The target is 5-methyltetrahydrofolate:corrinoid/iron-sulfur protein co-methyltransferase from Eubacteriales.

Target sequence, possibly a single domain: MEIIGELINTSRKLISEAVKKKDGQYIRNIAKLQQESGATYIDVNCGTFMQNEVETMEWLVDNVLQGCNLPLCIDSPNPLALDAGLGKSKNGRTMINSIK

Starting antibody Fv, numbered sequentially along each chain: VH: QVQLTESGPGLVAPSQSLSITCTVSGFSLIAYNVHWVRQPPGKGLEWLVVIQYDGKEGYNSALKSRLSISKDNSKSQVFLKMNSLQTDDTAMYYCARGSYMDYWGQGTTLTVSS VL: DIELTQSPATLSVTPGDSVSLSCRASQSIYGYLHWYQQKSHESPRLLIKYADSLDSGIPSRFSGSGSGTDFTLSINSVETEDFGMYFCQQSDETPYTFGGGTKLEIK

Computed backbone of the complex, before any changes:
Amino acid sequence: MEIIGELINTSRKLISEAVKKKDGQYIRNIAKLQQESGATYIDVNCGTFMQNEVETMEWLVDNVLQGCNLPLCIDSPNPLALDAGLGKSKNGRTMINSIK
Amino acid sequence: QVQLTESGPGLVAPSQSLSITCTVSGFSLIAYNVHWVRQPPGKGLEWLVVIQYDGKEGYNSALKSRLSISKDNSKSQVFLKMNSLQTDDTAMYYCARGSYMDYWGQGTTLTVSS
Amino acid sequence: DIELTQSPATLSVTPGDSVSLSCRASQSIYGYLHWYQQKSHESPRLLIKYADSLDSGIPSRFSGSGSGTDFTLSINSVETEDFGMYFCQQSDETPYTFGGGTKLEIK
């Protein structure tokens, strides 16, 4: 059974604030919490963040990968941000949501 | 593989202008910012200017009247121009990628001397 | 402009010592602080981005901490290749700025 953790989404106020402040520990803690709560995948979505989506996605993915050992689904309407998120994992731990 | 390479004149007389090109490979200029940073001999690093992925520019306040930056995304080139050179503009000039500058060129030396 | 003050200006240590380098910002820059190493005749090398994220390929003896105005780069058990200059840089707002540097040298 696949259970997707969807909390790391910049549409959420606390996530958006952590991204603006570059609070990596908060992101890592949320990734860990989702894994401990039974998620089998983590969705990472920065599509609502209005500036520098590529660097934002790189930072988010780096921190999520450090906070858990789950596979990640990279979710963005921006193909450059998708490429950046996919580039952070050599072991195929990242994939894209192609419906965007 | 990401690479940046600076190309400039080396030696320039006072009051003339500097033109330096940063040629990049392994990434797209529509995805990443590019910065110019200089370092006078034996001194620290001084940020000069950025051109962002979307074309917006930001300038060192003290140097703004003498600096301009532009890029050609299709040629993977970023261009720095600095007018009214003085001897204290003598430095190593670097280009670097991203707001946290994860890749730097090797730099090009500018000497301003008569 | 945001001023970054690095201290101390010089650290003299023996290989194997553990050290901490300080960078203090004149106003909050949240987590927008990056650390670089520069050896003689080389370009700067990114060590830590966004206060606490180790860049790919950087040894784990390097670590960063802090937020707001006070930031620290730590080196656990200094190795001979670690001697050189260390700079902090903020990217919270333009103009971006560098600290004045800390020289790490052999005692």

All structures and binding effects here are computed rather than measured, and may be mistaken.

Round 1 tests VH A31Y + VL D52S against the starting design, our first reference. VH A31 rests against the target's L80, while VL D52 forms a salt bridge with its R28. The pair is expected to reduce affinity sharply. No reliable binding pose emerges, and either the added bulk or the lost charge could be responsible.

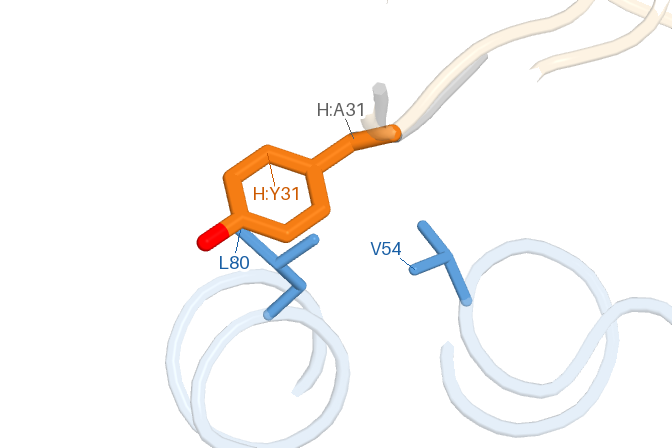
VH A31Y, overlaid on the reference pose near target V54 and L80, with the old side chain gray, the new one orange and target residues blue. In every panel, a dashed line is a polar contact in that particular model; only those that persist from model to model count as bonds in the text.

Round 2 tries VH I30L, at another residue lying against the target's L80. The substitution is predicted to be neutral, so the reference stays. Leucine only grazes L80, while VL S53 picks up a hydrogen bond to target N63. A snug fit here seems dispensable.

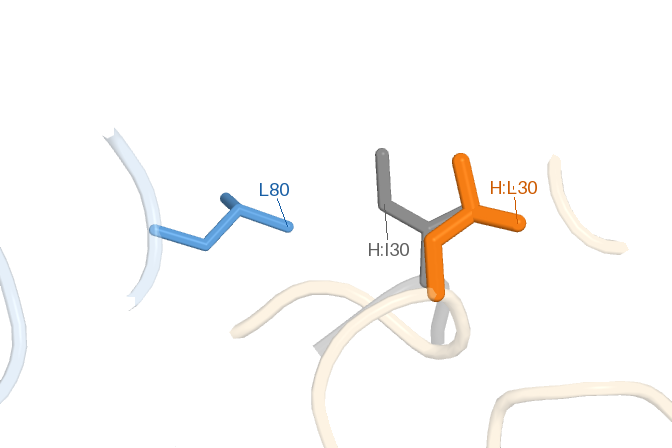
VH I30L beside target L80.

In round 3, VH S99H replaces a serine that hydrogen-bonds to the target's E55 through both backbone and side chain. Predicted affinity falls steeply. The model cannot place this variant with confidence, perhaps because the ring needs more room than the site offers.

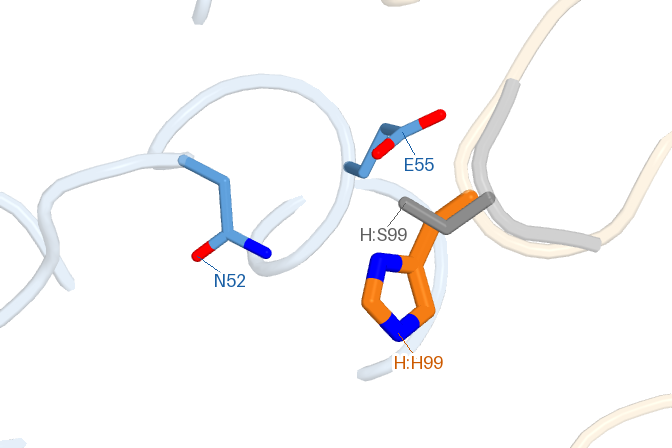
VH S99H with target N52 and E55.

Round 4 takes VH A31Y alone, again replacing the alanine against target L80. It is computed to be strongly unfavorable and yields no dependable pose. Tyrosine probably crowds this spot. That would suffice to explain round 1, leaving the effect of VL D52S unknown.

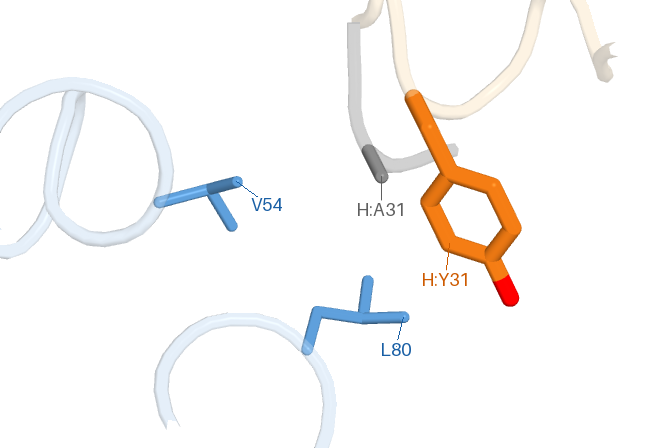
VH A31Y near target V54 and L80.

Round 5 combines VH G98H + S99T. The glycine brushes the target's E55, to which the serine is hydrogen-bonded. This variant comes out far behind in the prediction. Its pose is uncertain; both substitutions enlarge CDR-H3, but their effects cannot be separated.

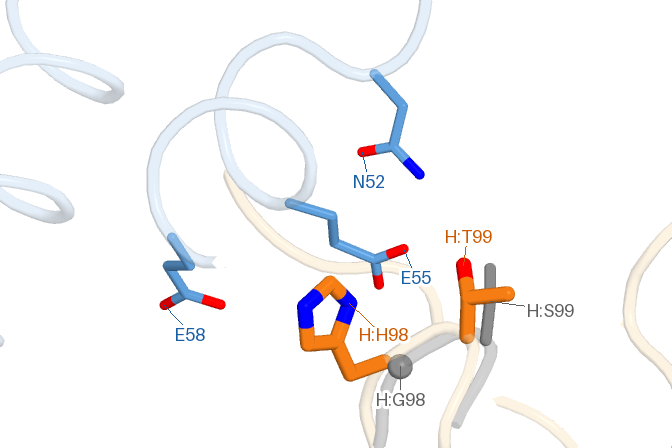
VH G98H + S99T overlaid on the reference pose, with target N52, E55 and E58.

Round 6 makes VH Y100F, where tyrosine leans on the target's E55 and hydrogen-bonds to its E58. The change is predicted to be deleterious. No clear pose results, but phenylalanine lacks the hydroxyl, suggesting that these glutamates need a polar partner.

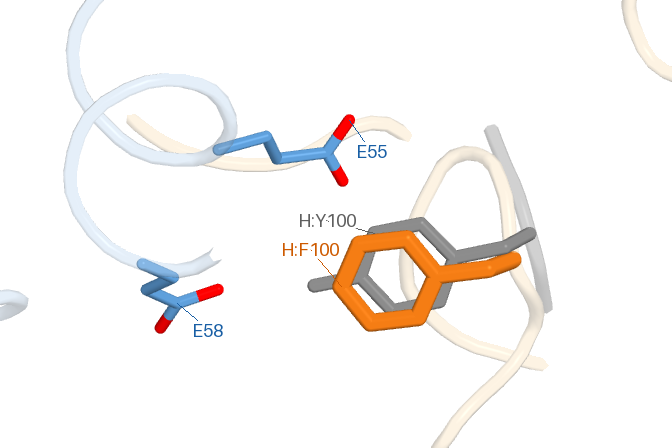
VH Y100F next to target E55 and E58.

VH Y32W + G98F follows in round 7. The tyrosine contacts the target's V54 and E58, hydrogen-bonding to the latter, and the glycine skims E55. Predicted affinity drops a long way, with the binding mode unresolved. Crowding or loss of the tyrosine's hydrogen bond could each contribute.

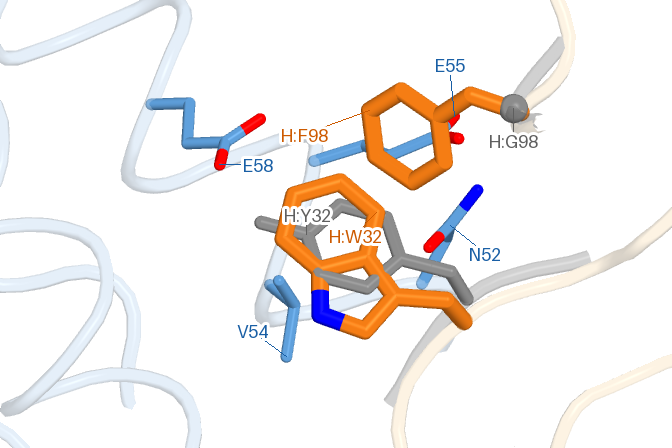
VH Y32W + G98F superimposed on the reference pose, with target N52, V54, E55 and E58.

Round 8 pairs VH Y53N + VL Y30M. VH Y53 lies against the target's N52 and hydrogen-bonds to its backbone, while VL Y30 sits on target K21. The prediction is essentially level, and the reference stands. Asparagine makes no lasting contact, methionine still covers K21, and VL S53 gains a hydrogen bond to target N63. Neither tyrosine looks essential, though opposing effects could cancel.

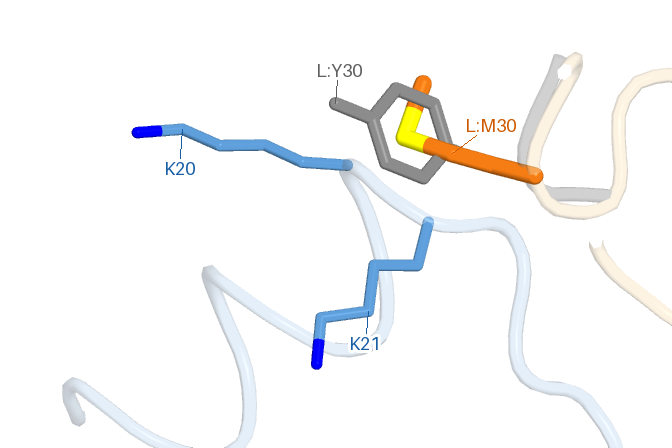
VL Y30M with target K20 and K21.

Round 9 brings VL Y32H + Y50W. VL Y32 stretches along the target's K20, K21 and K22, hydrogen-bonding to the K20 backbone and to K22, while VL Y50 touches target K22 and W59. Together the substitutions are expected to enhance affinity, and they enter the reference. Histidine retains only the K20 backbone bond and the packing against K22; tryptophan has the same neighbors as its predecessor. These contacts do not explain the gain, and neither substitution can claim it alone.

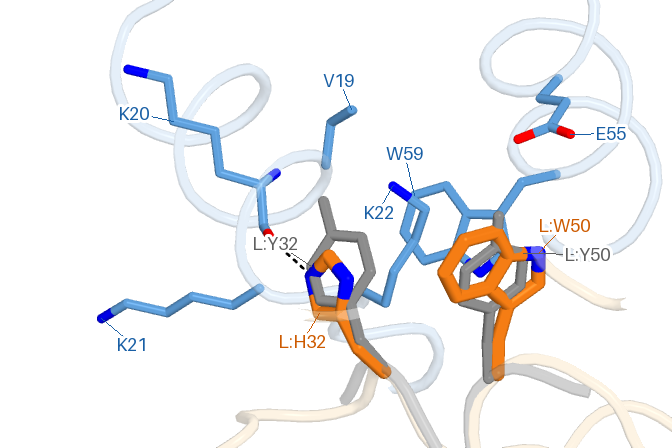
VL Y32H + Y50W among target V19, K20, K21, K22, E55 and W59.

Round 10 revisits VH I30L in the new reference, where isoleucine still meets target L80. Predicted affinity hardly moves, so isoleucine stays. Leucine again makes only glancing contact, supporting the idea that this position has some latitude.

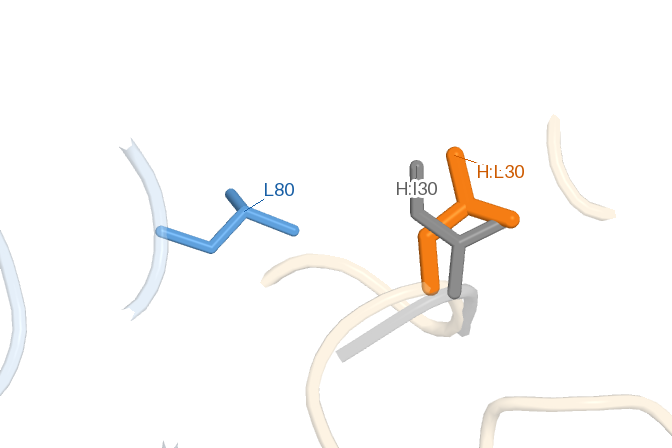
VH I30L alongside target L80.

In round 11, VL S53R replaces a serine just within reach of the target's N63 and Q66. It is computed to be unfavorable. Arginine forms a salt bridge with target D62 and lies along Q66, and VL W50 gains contact with target E55. However, the arginine also approaches the target's R28, and repulsion between them may outweigh those gains.

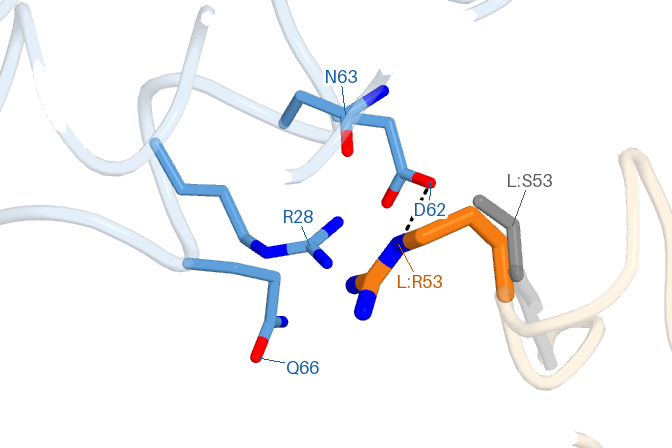
VL S53R among target R28, D62, N63 and Q66.

Round 12 tests VH Y100K, exchanging the tyrosine that touches target E55 and hydrogen-bonds to E58. Predicted affinity rises, making this the reference. Lysine forms a salt bridge with E58, and VL W50 now reaches E55, although VH S99 loses its backbone bond to that glutamate. Together with the phenylalanine result, this suggests that pairing with the carboxylate matters more than having a ring.

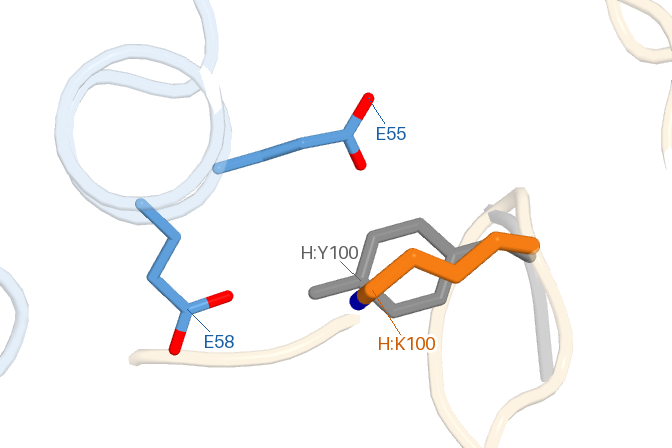
VH Y100K with target E55 and E58.

Round 13 makes VL H32A, at the histidine that hydrogen-bonds to the target's K20 backbone and nestles against K22. It is predicted to be highly deleterious. No trustworthy pose is found. Alanine can supply neither the side-chain hydrogen bond nor the surface that histidine and tyrosine both offer, which probably explains the loss.

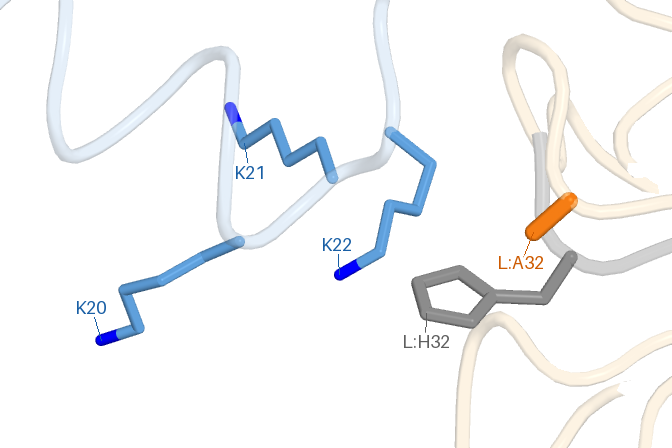
VL H32A near target K20, K21 and K22.

Round 14 applies VL W50Y to the tryptophan spanning target K22, E55 and W59. The reversion is predicted to be neutral, and tryptophan is retained. Tyrosine keeps K22 and W59 but lets go of E55, while VH S99 now bonds to E55 through its backbone instead of its side chain. Either ring seems adequate, hinting that histidine drove round 9, though the background has since changed.

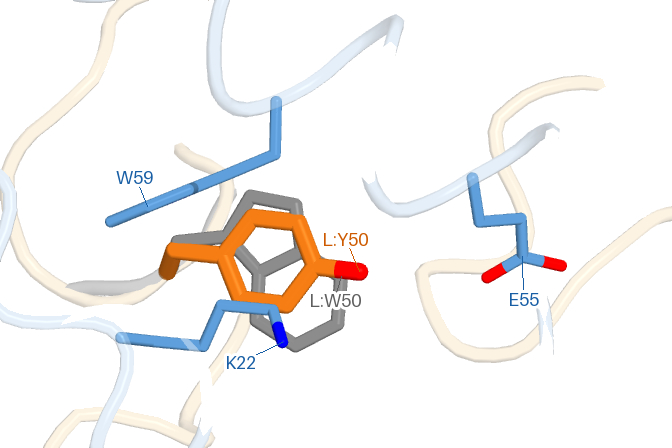
VL W50Y with target K22, E55 and W59.

Round 15 tries VL S53F, where serine only fringes the target's R28, N63 and Q66. It comes out ahead in the prediction and joins the reference. Phenylalanine settles across target D62, N63 and Q66. It likely adds contact along this helix without arginine's repulsion from R28.

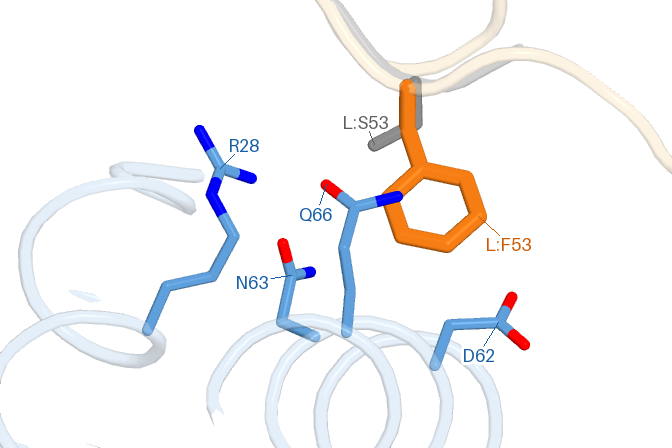
VL S53F among target R28, D62, N63 and Q66.

In round 16, VH S99D replaces the serine hydrogen-bonded to target E55. Predicted affinity is about unchanged, so serine remains. Aspartate bonds to E55 through its backbone but brings a like charge close, as does VH D102 near target E58. Meanwhile, E55 gains a salt bridge with VH K100 and contact with VH Y32, and loses VL W50. These shifts may cancel, and aspartate's compactness could explain why it is tolerated where histidine is not.

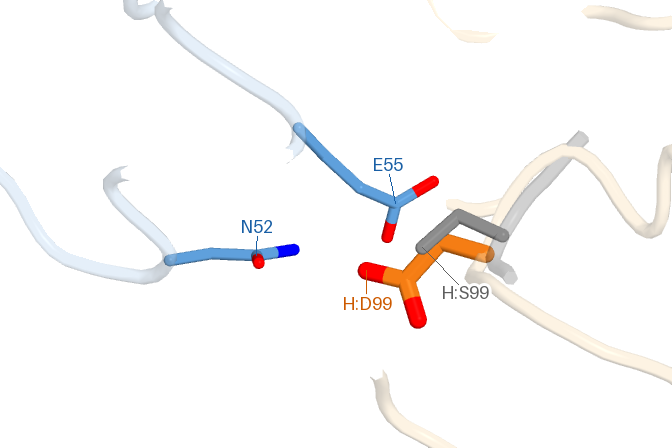
VH S99D beside target N52 and E55.

The best design is the round 15 reference, carrying VH Y100K and VL Y32H + Y50W + S53F. It has a confidently modelled interface and is predicted to bind far better than the start.

Its sequence: VH: QVQLTESGPGLVAPSQSLSITCTVSGFSLIAYNVHWVRQPPGKGLEWLVVIQYDGKEGYNSALKSRLSISKDNSKSQVFLKMNSLQTDDTAMYYCARGSKMDYWGQGTTLTVSS VL: DIELTQSPATLSVTPGDSVSLSCRASQSIYGHLHWYQQKSHESPRLLIKWADFLDSGIPSRFSGSGSGTDFTLSINSVETEDFGMYFCQQSDETPYTFGGGTKLEIK

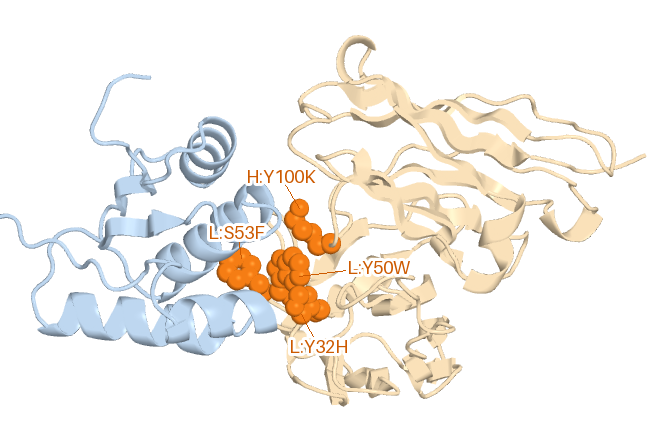
The final complex, with the target pale blue, the binder pale orange and the substituted side chains as orange spheres.

For this target, the predictions favor polar partners for its E55 and E58: lysine at VH 100, supported by tyrosine at VH 32 and a compact polar residue at VH 99. Along the target's K20 to K22, they favor a hydrogen-bonding ring such as histidine at VL 32, with tryptophan or tyrosine at VL 50 reaching W59. An uncharged aromatic at VL 53 suits the helix bearing target D62, N63 and Q66. Salt bridges from VL K49 to target D62 and from VL D52 to target R28 persist, though neither is tested alone.

VH 30, VH 53 and VL 30 appear more forgiving. The predictions argue against bulky rings at VH 31 or VH 99, phenylalanine at VH 100, alanine at VL 32 and a positive charge at VL 53. VH 98 is safest left as glycine, although larger residues there are tried only alongside other substitutions.